The target is a halobacterial output domain-containing protein from Natrinema, possibly a single domain of it: MPVVSPVQTKLPSIAIVESVAAHEGVDPVDLEVPLYDVIDPDALDTLLQGASKDEPTEPLEIEFTYVGYDVTVTRDGAVHVTESG

The starting design is a 63-residue minibinder: QNKHSIKGVDSYIVVREGKNIFEAYFDKNGKILEMYAEAYSERGAEIKKEFMKQVARVMARLQ

The site has two parts. The binder's first strand pairs with the target's strand from L60 to T65 through backbone hydrogen bonds. The binder's helix lies across the target's largely helical stretch from Y36 to L47, which mixes nonpolar and acidic side chains. All structures and binding effects here are computed, not measured.

The first variant combines V14P in the strand with E50H in the helix, and the takeaway is that predicted binding deteriorates sharply. Binder V14 normally shares a backbone hydrogen bond with target E63, and E50 rests on target L47, but the variant cannot be placed reliably. Proline lacks an amide hydrogen and may break the pairing, though E50H could contribute.

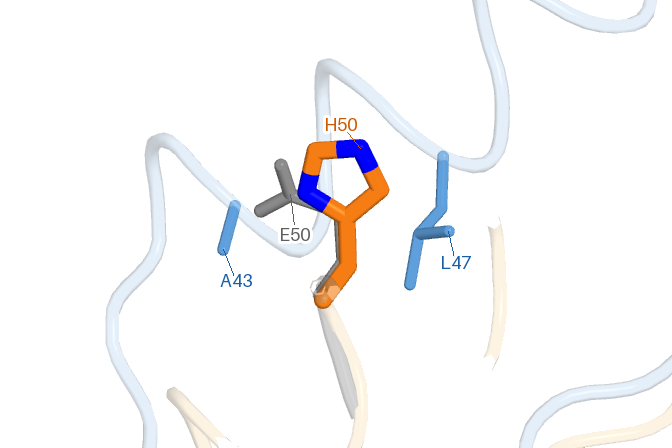
E50H laid onto the earlier pose near target A43 and L47, with the old side chain gray, the new one orange and target residues blue. Dashes in these pictures mark polar contacts in a single prediction; the description keeps to bonds found in a majority of the models.

Under Y12F and Q54K, modelled binding is severely impaired. Without its hydroxyl, strand residue 12 loses hydrogen bonds to target E63 and D70. On the helix, K54 still meets target I39, adds L44, and moves its hydrogen bond from the backbone of target D40 to that of A43. Either edit could be responsible.

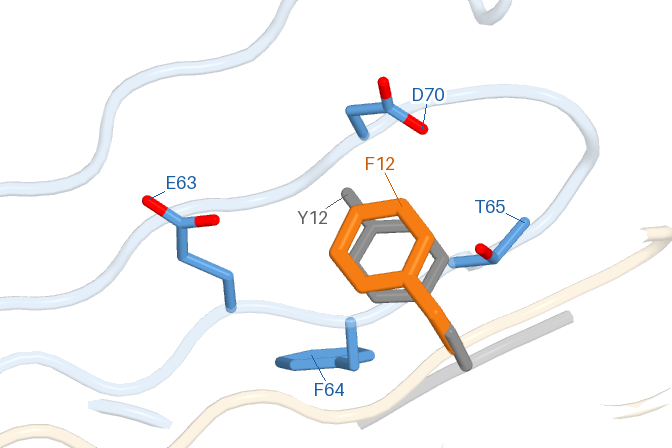
Y12F beside target E63, F64, T65 and D70.

The strand edits D10E and V15I are computed to be favorable, and both enter the working design. Binder residue 10 only grazes target T65 in either form, while residue 15 stays against target I62. The larger isoleucine may fill that nonpolar spot better, but the unchanged contacts do not explain the gain.

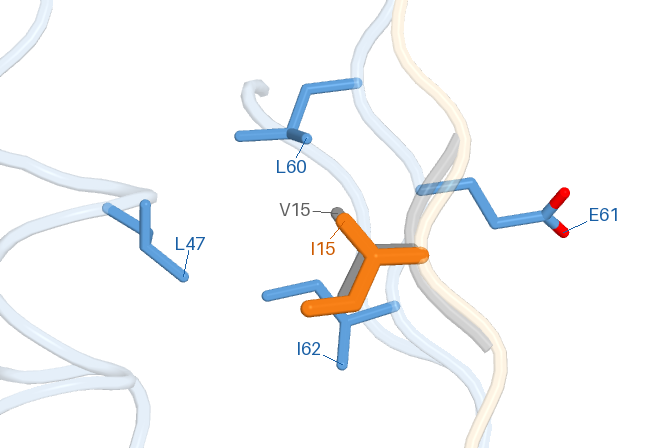
V15I with target L47, L60, E61 and I62.

The S11H, I15M and E17D variant, modelled with the target, is seemingly a far weaker binder. The original strand residues touch target T65, I62 and L60 respectively, and E17 forms a salt bridge with target R75. No dependable bound arrangement emerges, so the cause stays open.

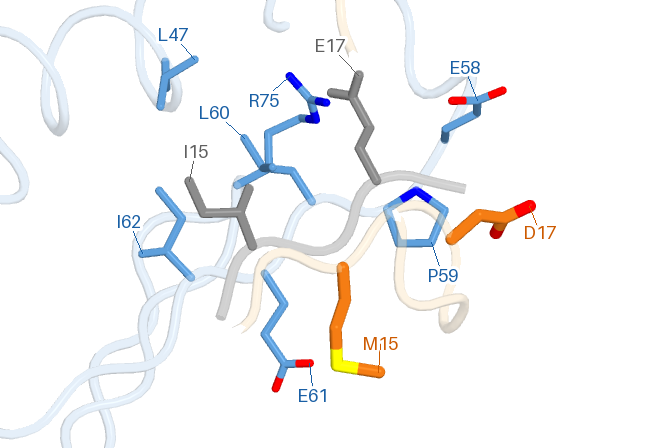
I15M and E17D laid onto the earlier pose near target L47, E58 to I62, and R75.

R16P with E17F is predicted to disfavor complex formation. Binder P16 keeps a backbone hydrogen bond to target E61 but loses the salt bridge. F17 trades the bridge to target R75 for contact with target D54 and E58, acidic neighbors that may suit a phenyl ring poorly.

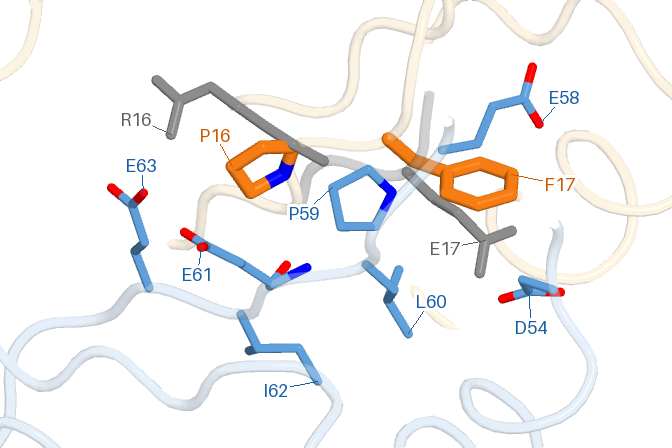
R16P and E17F with target D54 and E58 to E63.

For binder edits Y36R and R57Y, predicted binding improves, and both are carried forward. Binder residue 36, in the third strand, makes no lasting contact either way. On the helix, Y57 keeps arginine's hydrogen bond to the backbone of target Y36 and now lies against that residue as well as target I39 and D40. This packing plausibly helps, though neither edit is tested alone.

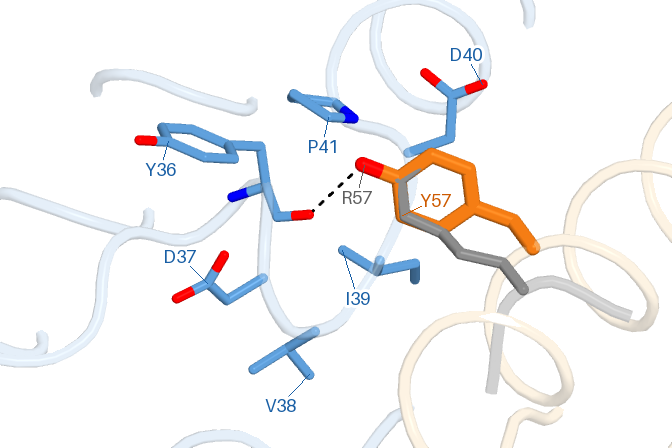
R57Y along target Y36 to P41.

Binding under E50A and Y57L is expected to be impaired. Binder A50 no longer reaches target L47, while L57 loses the hydrogen bond to target Y36 and merely brushes its neighbors. The helix appears to loosen at both points.

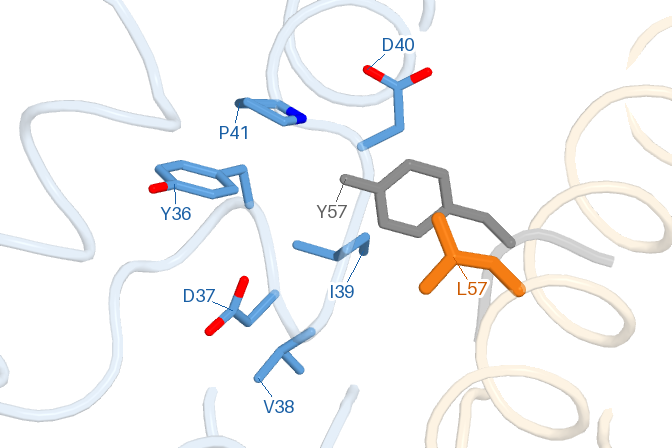
Y57L facing target Y36 to P41.

Y12V with R43Q comes out unfavorable in the prediction. Binder V12 keeps its backbone pairing with target T65 but gives up the ring's packing and hydrogen bonds with target E63 and D70. Helix residue 43 hardly meets the target before or after, making the lost tyrosine the likelier cause.

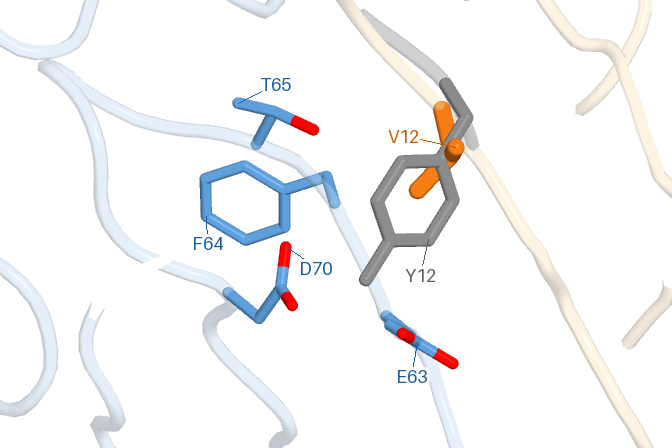
Y12V beside target E63, F64, T65 and D70.

Modelled in complex, the K3Q, I47P and E50Q variant looks like a much weaker binder. Loop residue 3 loses its salt bridge to target D70, while binder Q50 keeps target L47 and adds T46. Binder I47 has little contact to lose, but proline there may distort the helix.

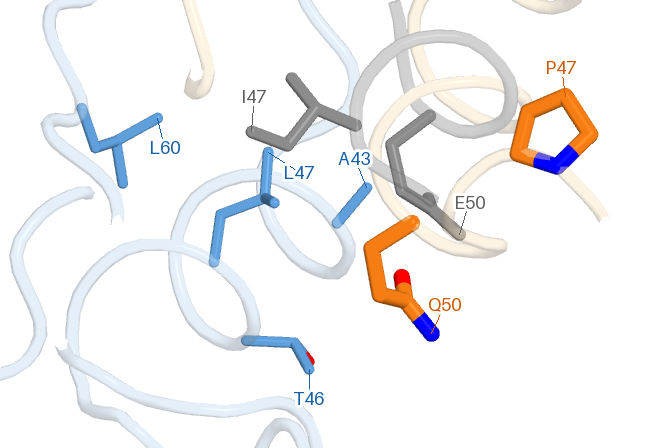
I47P and E50Q near target A43, T46, L47 and L60.

R16Y with Q54R likely disfavors complex formation, as modelled. Binder Y16 retains backbone pairing with target E61 but cannot form the salt bridge. R54 shifts its hydrogen bond from the backbone of target D40 to that of target Y36, and binder I13 and I15 lose nonpolar contacts. Both replacements of R16 accompany a decline, which suggests its charge matters.

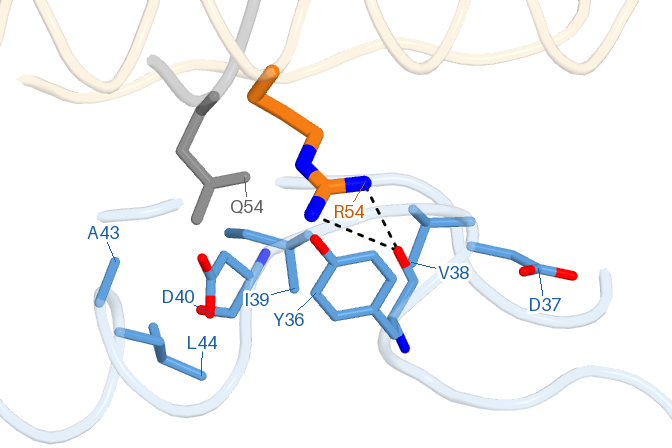
Q54R with target Y36 to D40, A43 and L44.

The takeaway for E17L and Q54L is that computed binding holds steady, and neither is kept. Binder L17 stays on target L60 and adds E58. L54 keeps target I39 and exchanges the hydrogen bond to target D40 for contact with A43, so nonpolar packing may offset the polar loss.

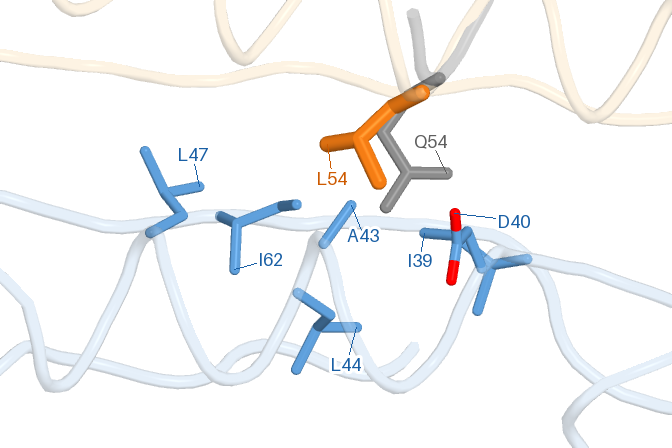
Q54L among target I39, D40, A43, L44, L47 and I62.

Under Y12H and E50L, predicted binding is impaired. Binder H12 hydrogen-bonds to target E63 and T65 but falls short of D70, which tyrosine reaches. L50 touches only target L47, as glutamate does, so its nonpolar side chain finds no new partner.

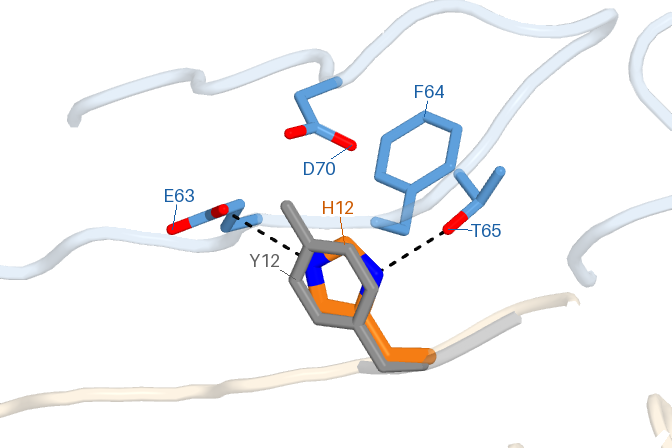
Y12H beside target E63, F64, T65 and D70.

The helix edits Y57A and R61L are computed to be strongly unfavorable. Binder A57 loses all of tyrosine's contacts with target Y36, I39 and D40, whereas L61 still meets target D37. That points toward position 57 as the main loss.

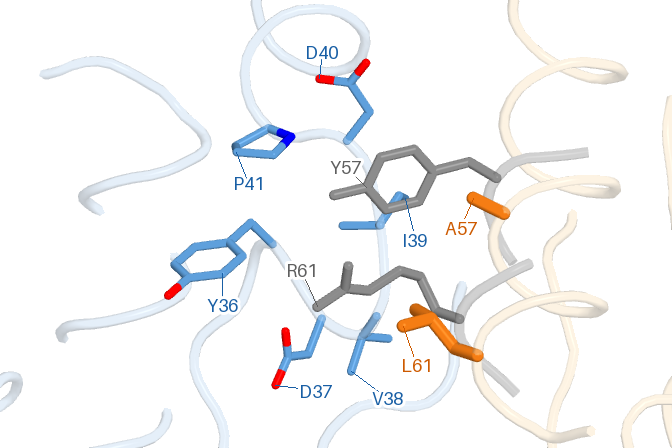
Y57A and R61L along target Y36 to P41.

The S11A, E50F and Y57R variant is modelled as a stronger binder and becomes the working design. Binder residue 11 stays on target T65. Where glutamate meets only target L47, F50 covers target I39, A43, L44 and L47, a nonpolar patch well suited to an aromatic ring. The restored R57 keeps the backbone hydrogen bond, spans target Y36 to D40 and forms a salt bridge with D40. The gain cannot be assigned to one edit.

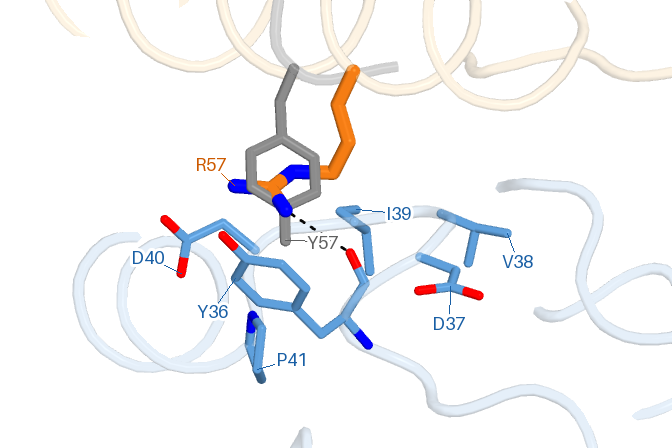
Y57R along target Y36 to P41.

E10T, R43N and R61Y are predicted to leave complex formation about unaffected, and are not adopted. Binder residue 10 remains peripheral, N43 removes a positive charge near target R75, and Y61 adds target V33 to its contacts with D37 and V38. These outlying positions seem tolerant.

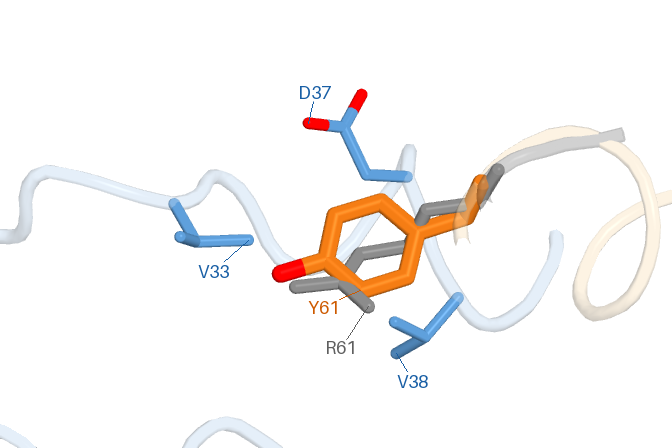
R61Y with target V33, D37 and V38.

For F50M, Q54Y and R57N, expected binding holds steady, and the working design stands. Binder M50 covers the same patch apart from target L47. Y54 leaves target D40 and reaches V38, F64 and the T65 backbone. N57 loses the salt bridge but hydrogen-bonds to the backbone of target D37 and V38. Gains and losses may cancel.

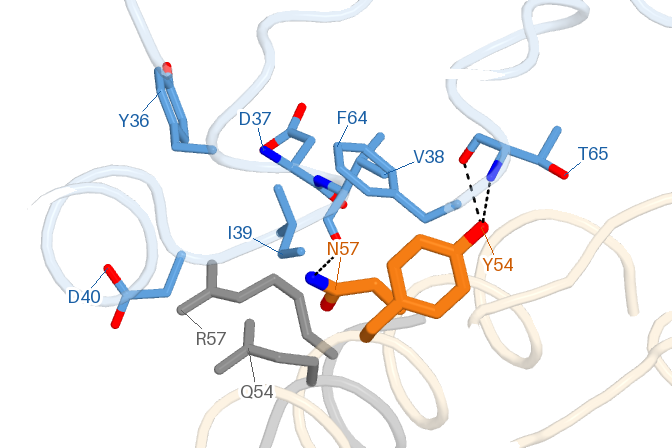
Q54Y and R57N with target Y36 to D40, F64 and T65.

Modelled binding under Q1M and V14R is preserved, and neither edit is retained. The binder's first residue stays free of lasting contact. R14 keeps the backbone pairing with target E63 and adds a salt bridge to it, while binder Y12 loses its contact with target F64 and its hydrogen bond to D70, perhaps an even trade.

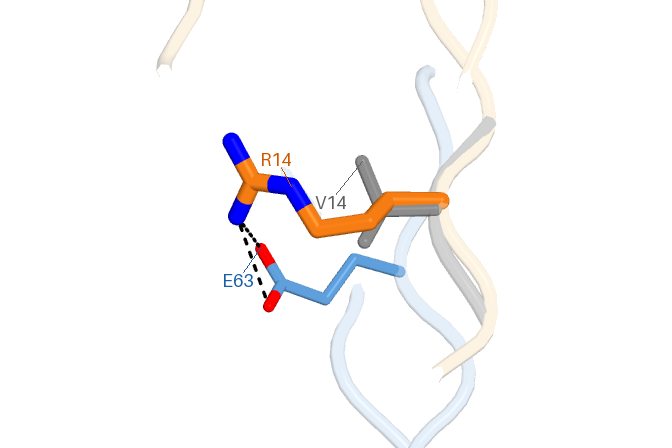
V14R next to target E63.

E10M with F50A is strongly unfavorable in the prediction. Binder residue 10 still only skims target T65, but A50 vacates the whole patch of target I39, A43, L44 and L47. Since position 10 accepts other changes, losing the ring is the probable cause.

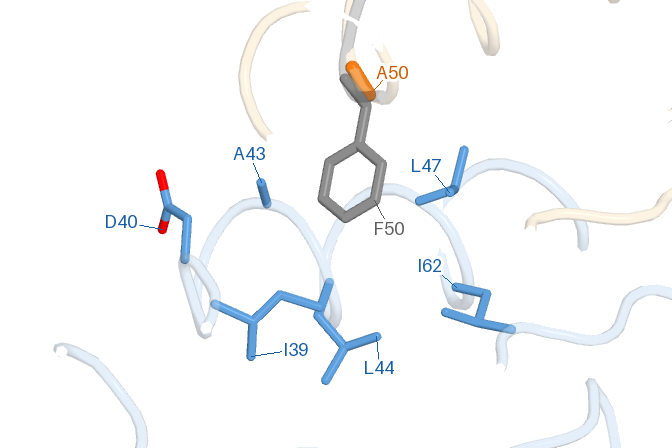
F50A among target I39, D40, A43, L44, L47 and I62.

The best design overall carries D10E, S11A, V15I, Y36R and E50F, with position 57 back at its original arginine. It has a confidently modelled interface and is predicted to bind far better than the start: QNKHSIKGVEAYIVIREGKNIFEAYFDKNGKILEMRAEAYSERGAEIKKFFMKQVARVMARLQ

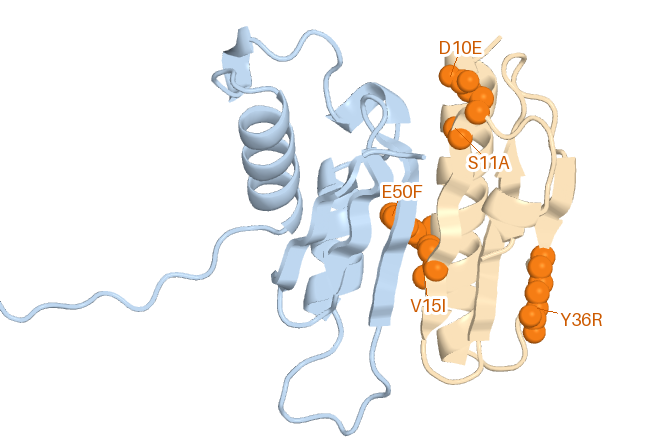
The final complex, with the target pale blue, the binder pale orange and side chains that differ from the start as orange spheres.

The predictions favor a binder strand whose residues 12, 14 and 16 pair with the backbone of target T65, E63 and E61, with isoleucines at 13 and 15 against target F64 and I62. They also favor R16 opposite target E61, and tyrosine at 12. Every replacement of that tyrosine fares worse, although always alongside another edit, and its hydrogen bond to target D70 can be lost without net cost.

On the helix, the predictions favor a large nonpolar residue at 50 that reaches target I39, A43 and L44, such as phenylalanine or perhaps methionine. Position 57 does best with a side chain that hydrogen-bonds to the target backbone around Y36 to V38, as arginine, tyrosine and asparagine do. Binder positions 10, 43 and 61 appear more forgiving. The predictions argue against proline in the pairing strand or the helix, alanine at 50, and alanine or leucine at 57.